A phenylalanine, set in a loop with a histidine a few residues to either side, is the most distinctive residue of the site considered here on Immunity protein 53 from Bradyrhizobium. All structures and binding effects described are computational estimates, which experiments would have to confirm.

The target sequence is: MGYADADPPYKLQDVGDVLERLERWYAAQCNGDWEHTYGITIETLDNPGWNFKVELRDTYLSGRTFEEVAEPQSSDHRKFFHCRVKDDVFAGACPPDRLGEVISIFLRGAETRSAEQIEKLAR

The starting design is a 93-residue minibinder: GKYTKEINITVIDKKTGVTVTQTLNLTVDRDKRPTEPAEKTLDGYTVTAFLIIMNKKGTDFLLFVEIVKPDGTKEVKVKEITADDTNVTVEVN

Co-folded model of the target and the binder:
Amino acid sequence: MGYADADPPYKLQDVGDVLERLERWYAAQCNGDWEHTYGITIETLDNPGWNFKVELRDTYLSGRTFEEVAEPQSSDHRKFFHCRVKDDVFAGACPPDRLGEVISIFLRGAETRSAEQIEKLAR
Amino acid sequence: GKYTKEINITVIDKKTGVTVTQTLNLTVDRDKRPTEPAEKTLDGYTVTAFLIIMNKKGTDFLLFVEIVKPDGTKEVKVKEITADDTNVTVEVN
């Protein structure tokens, strides 16, 4: 990563890759029913930062265990970072420059199927 | 605006059975970036906490709580709270 001084303010390729994967995931959930009741929310925080939420009810992700991510920021609280799943909602909160990372954490979980789910699909 | 939010943070240590409660005063300042952390130590537990303002009305927060236990190990807890919440309980192991 040694050339940040000469690079653009952010890495467009990384953002584009994450957005395309999120689009594909969302499209795959659209079944004529889910998308009318549930969805995805991206909002800015007053802090500043981002809040990213995905409603998981009636998806294959419902009830799946997610290990909460919480970064300690005792020396620089502006670098807060938190992702969790509660009540069938994935929620991530982060500083202004880490939204892609939050979405990537969601997507890595969403693109990983449990052994039980793989077995059910093979039937 | 700018104001001080008083929060009573109760730590329950499930390993030792110890319960400690500490009152922290956290500054909420809509004109600055994130709030400044506050820190207190009681009975060998050091609690450092700060708020992340979630919404434009300044009424919804994430509370980050770092706990340093008597053995020197650390845990971080995050709670969703509102302006009306004054008491928060966290458990450590």

In the starting model, that phenylalanine, target F80, lies against I52 and F64 on the binder's fourth and fifth strands. The sixth strand meets target P72, H82 and R84, while a binder loop reaches target N47, H77 and R78. Each candidate is made from the best design so far and compared with it, and every swap is in the binder.

The first candidate carries L62I, at a fifth-strand leucine that only grazes target H82 and A93. The swap is predicted to be tolerated, with no clear gain, and is not kept. The isoleucine rests on target L45, and binder I53 gains a backbone hydrogen bond with target D46, but binder E80 loses its salt bridge to target R84. These and other rearrangements may roughly cancel.

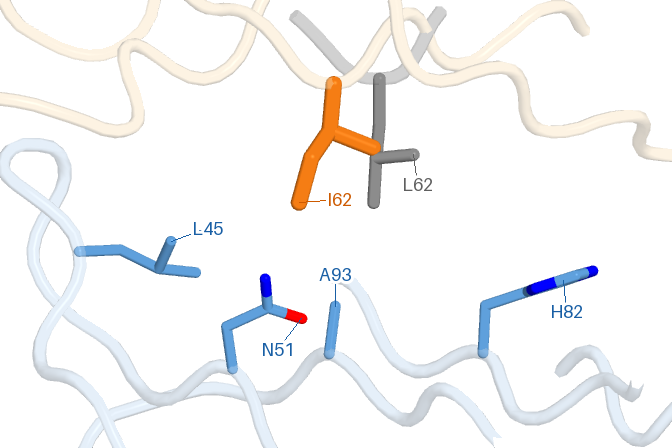
L62I beside target L45, H82 and A93, with the old side chain in gray, the new one in orange and target residues in blue. Here and below, any dashes link polar atoms that lie close in one sampled model; the discussion ignores those that don't recur across predictions.

P34T and I53N together replace a loop proline that lies against target N47, H77 and R78, and a fourth-strand isoleucine that touches target D46. Predicted affinity is far lower, and the binder cannot be placed reliably. Making both side chains polar may weaken packing, but their effects cannot be separated.

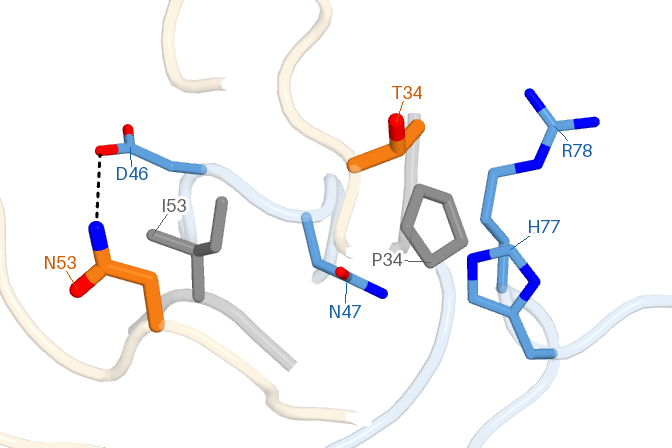
P34T and I53N with target D46, N47, H77 and R78.

The next candidate pairs I53N with V78R, at a sixth-strand valine resting on target H82. The pair is predicted to be severely damaging, and no dependable complex emerges. I53N, shared with the previous candidate, is a suspect, since asparagine suits a strand less well than isoleucine does, but the long, charged arginine could also be responsible.

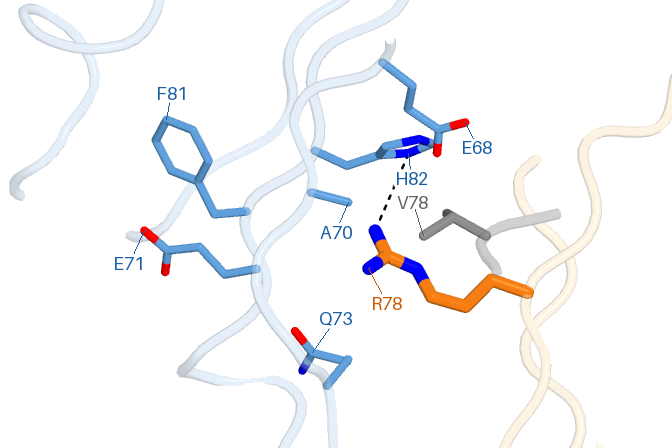
V78R near target E68, E71, F81 and H82.

F64E puts glutamate in place of the fifth-strand ring that contacts target F80, F81 and H82. Predicted affinity is lower, and the binding geometry becomes uncertain. A carboxylate, costly to strip of water, is probably a poor partner for this aromatic patch.

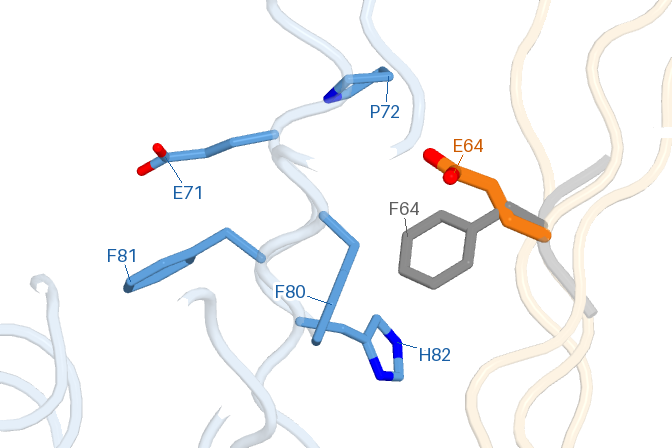
F64E with target F80, F81 and H82.

E39K reverses a charge on the third strand, at a glutamate with no lasting target contact. The swap is predicted to be advantageous, and this candidate becomes the best design so far. The lysine makes no consistent contact either, although binder F50 and F64 now both reach target P72. The benefit may be indirect, and the contacts do not reveal how it arises.

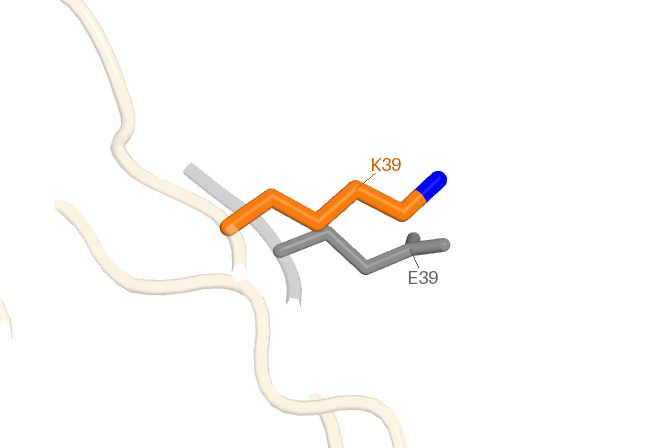
E39K, with no target residue near enough to be drawn.

On the fourth strand, I52Q replaces the isoleucine that sits against target N47 and F80. Predicted affinity is much lower, with no trustworthy placement of the binder. The likely reason is that a polar amide cannot supply the nonpolar surface that isoleucine offers the target's ring.

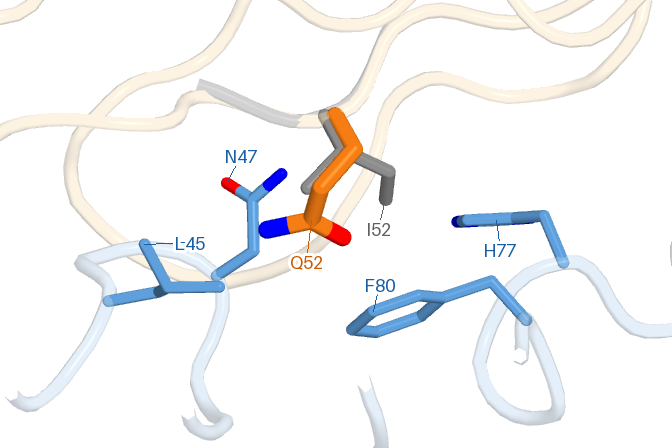
I52Q among target L45, N47, H77 and F80.

P34Y changes the loop proline alone, which at this stage touches target H77 and R78. It is predicted to be strongly damaging. The complex is too uncertain for new contacts to be read, but a bulky, rigid phenol ring may not fit where this loop meets the target.

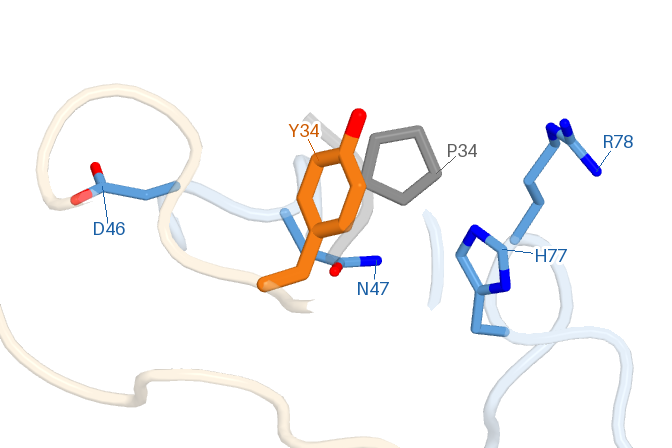
P34Y laid onto the earlier design's pose, near target N47, H77 and R78.

V78L adds a carbon to the valine that contacts target H82. Here predicted affinity is lower. Leucine still meets that histidine, but the binder shifts: its F50 and F64 leave target P72, and its F64 also leaves target H82. The longer side chain appears to keep its own contact at the expense of others.

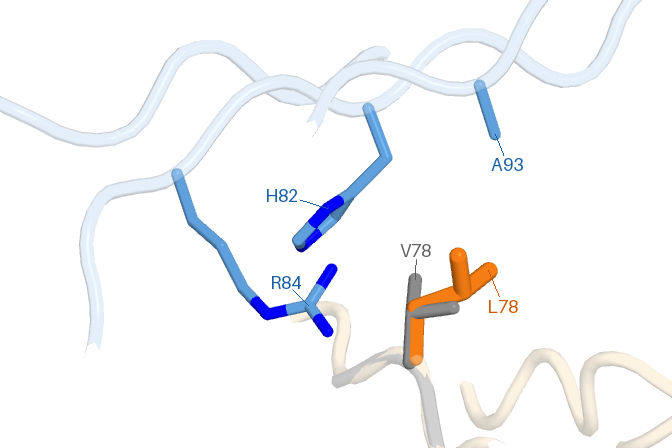
V78L with target H82, R84 and A93, the old binder laid onto the new pose.

I52R returns to the isoleucine lying against target N47 and F80. The swap is predicted to be highly damaging and yields no well-defined complex. Together with the glutamine result, this suggests that the position needs a compact hydrophobic side chain and accepts longer polar ones poorly, whether charged or neutral.

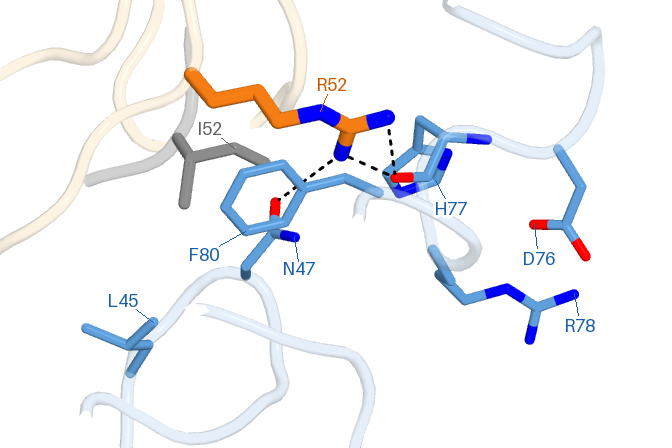
I52R near target N47, D76, R78 and F80.

P34L and V76L introduce leucine both at the loop proline touching target H77 and R78 and at a sixth-strand valine touching target P72. Predicted affinity is higher, and both swaps join E39K in the best design so far. Binder L34 retains target R78, while binder L76 spreads across target A70, E71 and P72. Meanwhile, binder R33 loses contact with target D46 and N47, and binder F64 with target P72. The wider reach of L76 plausibly outweighs these losses, although neither swap is tested alone.

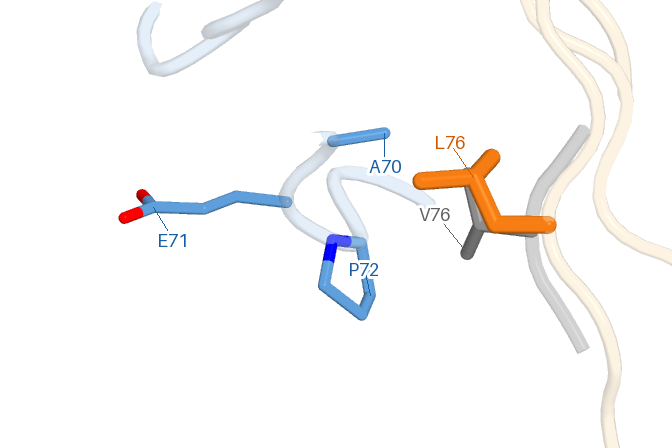
V76L with target A70, E71 and P72.

E80Q removes the charge from a sixth-strand glutamate that now only brushes target R84 and K86. The change is predicted to be damaging, even though the glutamine forms a hydrogen bond to target R84 and the backbone of binder I53 gains one to target N47. Attraction between opposite charges, which persists without close contact, may be worth more beside these basic residues.

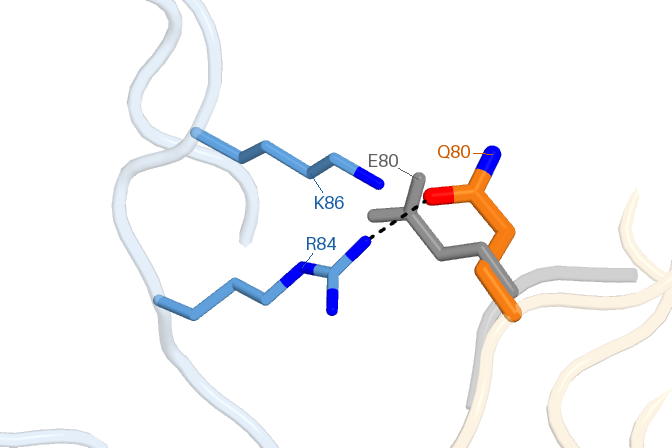
E80Q beside target R84 and K86.

L34M and L76M exchange the new leucines, the first resting on target R78 and the second on target A70, E71 and P72, for methionines. Predicted affinity is far lower, and the model gives no reliable arrangement. Flexible methionine may hold these contacts less well than branched leucine, though either position could account for the loss.

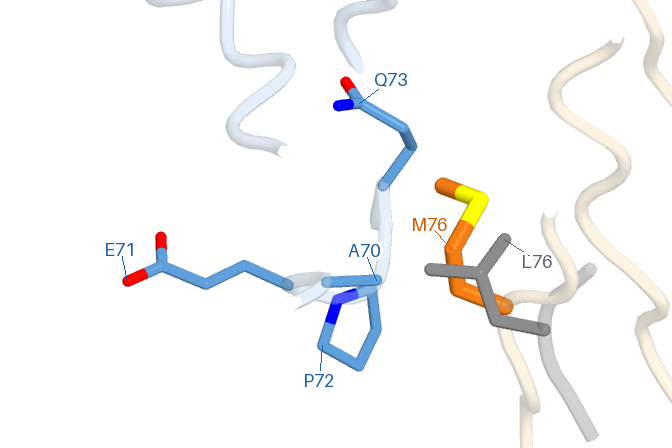
L76M with target A70, E71, P72 and Q73.

P37S alters another loop proline, which lies against target H77. This candidate has lower predicted affinity. Serine scarcely reaches the histidine, so the cost probably comes from lost packing, perhaps compounded by a looser loop.

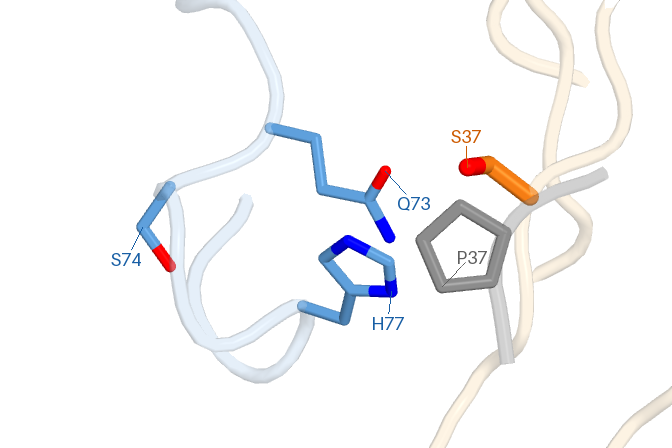
P37S near target Q73, S74 and H77.

M54V shortens a loop methionine that spans target L45 and N51. The swap is predicted to be damaging. Valine still packs against target L45, but meets N51 through a backbone hydrogen bond instead. Neither that bond nor a new salt bridge from binder E80 to target K86 seems to make up for methionine's reach.

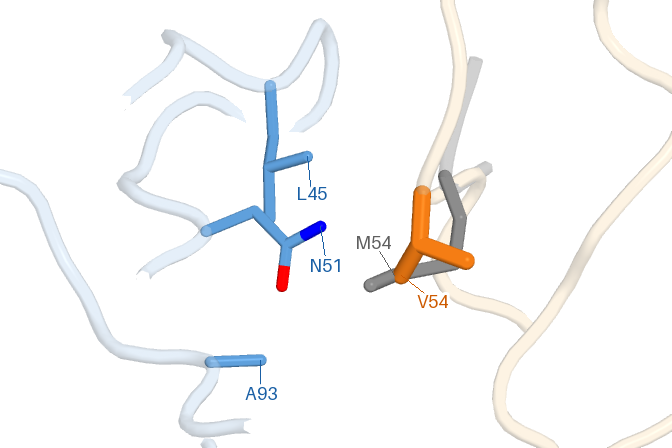
M54V with target L45, N51 and A93.

E66L replaces a fifth-strand glutamate in contact with target S74. Predicted affinity is higher, and the swap is carried into the best design so far. Leucine covers target Q73 as well as S74, and binder T48 now touches target S75. Although this target loop is polar, an uncharged side chain can probably settle against it without the cost of dehydrating a carboxylate.

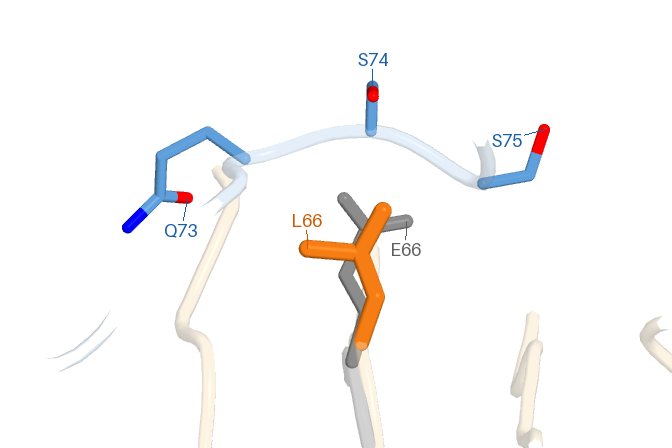
E66L beside target Q73, S74 and S75.

R30F changes a loop arginine that formed a salt bridge with target D46 in the starting design but by now has no persistent partner on the target. Predicted affinity is essentially unchanged, and the swap is not retained. Phenylalanine finds no stable contact either, which suggests that the position contributes little to the present interface.

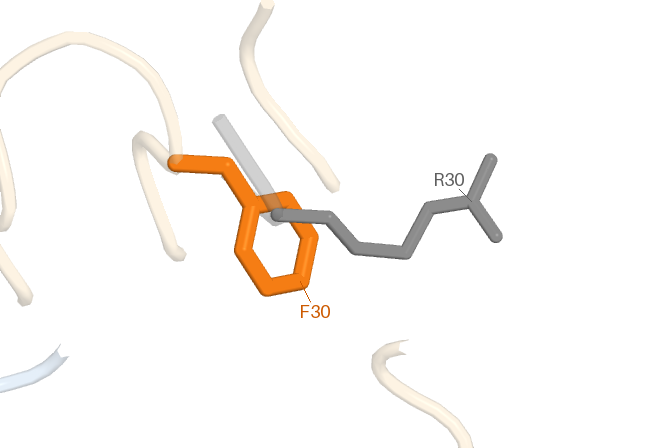
R30F, the old binder laid onto the new pose, with no target residue near enough to be drawn.

The best design overall combines P34L, E39K, E66L and V76L. Its predicted affinity is far higher than that of the starting design, and its interface is modelled with confidence.

Its sequence is: GKYTKEINITVIDKKTGVTVTQTLNLTVDRDKRLTEPAKKTLDGYTVTAFLIIMNKKGTDFLLFVLIVKPDGTKELKVKEITADDTNVTVEVN

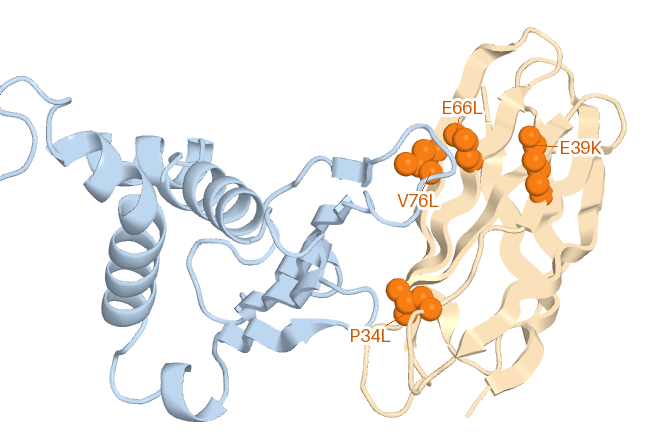
The whole final complex, with the target in pale blue, the binder in pale orange and the side chains that differ from the start as orange spheres.

For this target, the predictions favor a hydrophobic centre around target F80 and H82, supplied by isoleucine at binder position 52, an aromatic ring at 64 and a small valine at 78, with binder F50 and L62 alongside. Around that centre, they favor leucine at binder position 66, against target Q73 and S74, and the leucine pair at 76 and 34, which in the final model meet target A70 to P72 and target N47 respectively. Binder P37 is best retained, as are a long methionine at 54 to span target L45 and N51 and a negative charge at 80 near target R84 and K86. Lysine is preferred to glutamate at binder position 39, for reasons that remain unclear.

The predictions argue against polar or charged replacements at binder positions 52 and 64, extra bulk at 78, tyrosine at 34, serine at 37, a shorter side chain at 54 and loss of the charge at 80. Asparagine at 53, threonine at 34 and methionines at 34 and 76 are also best avoided, although the evidence against them comes only from paired swaps.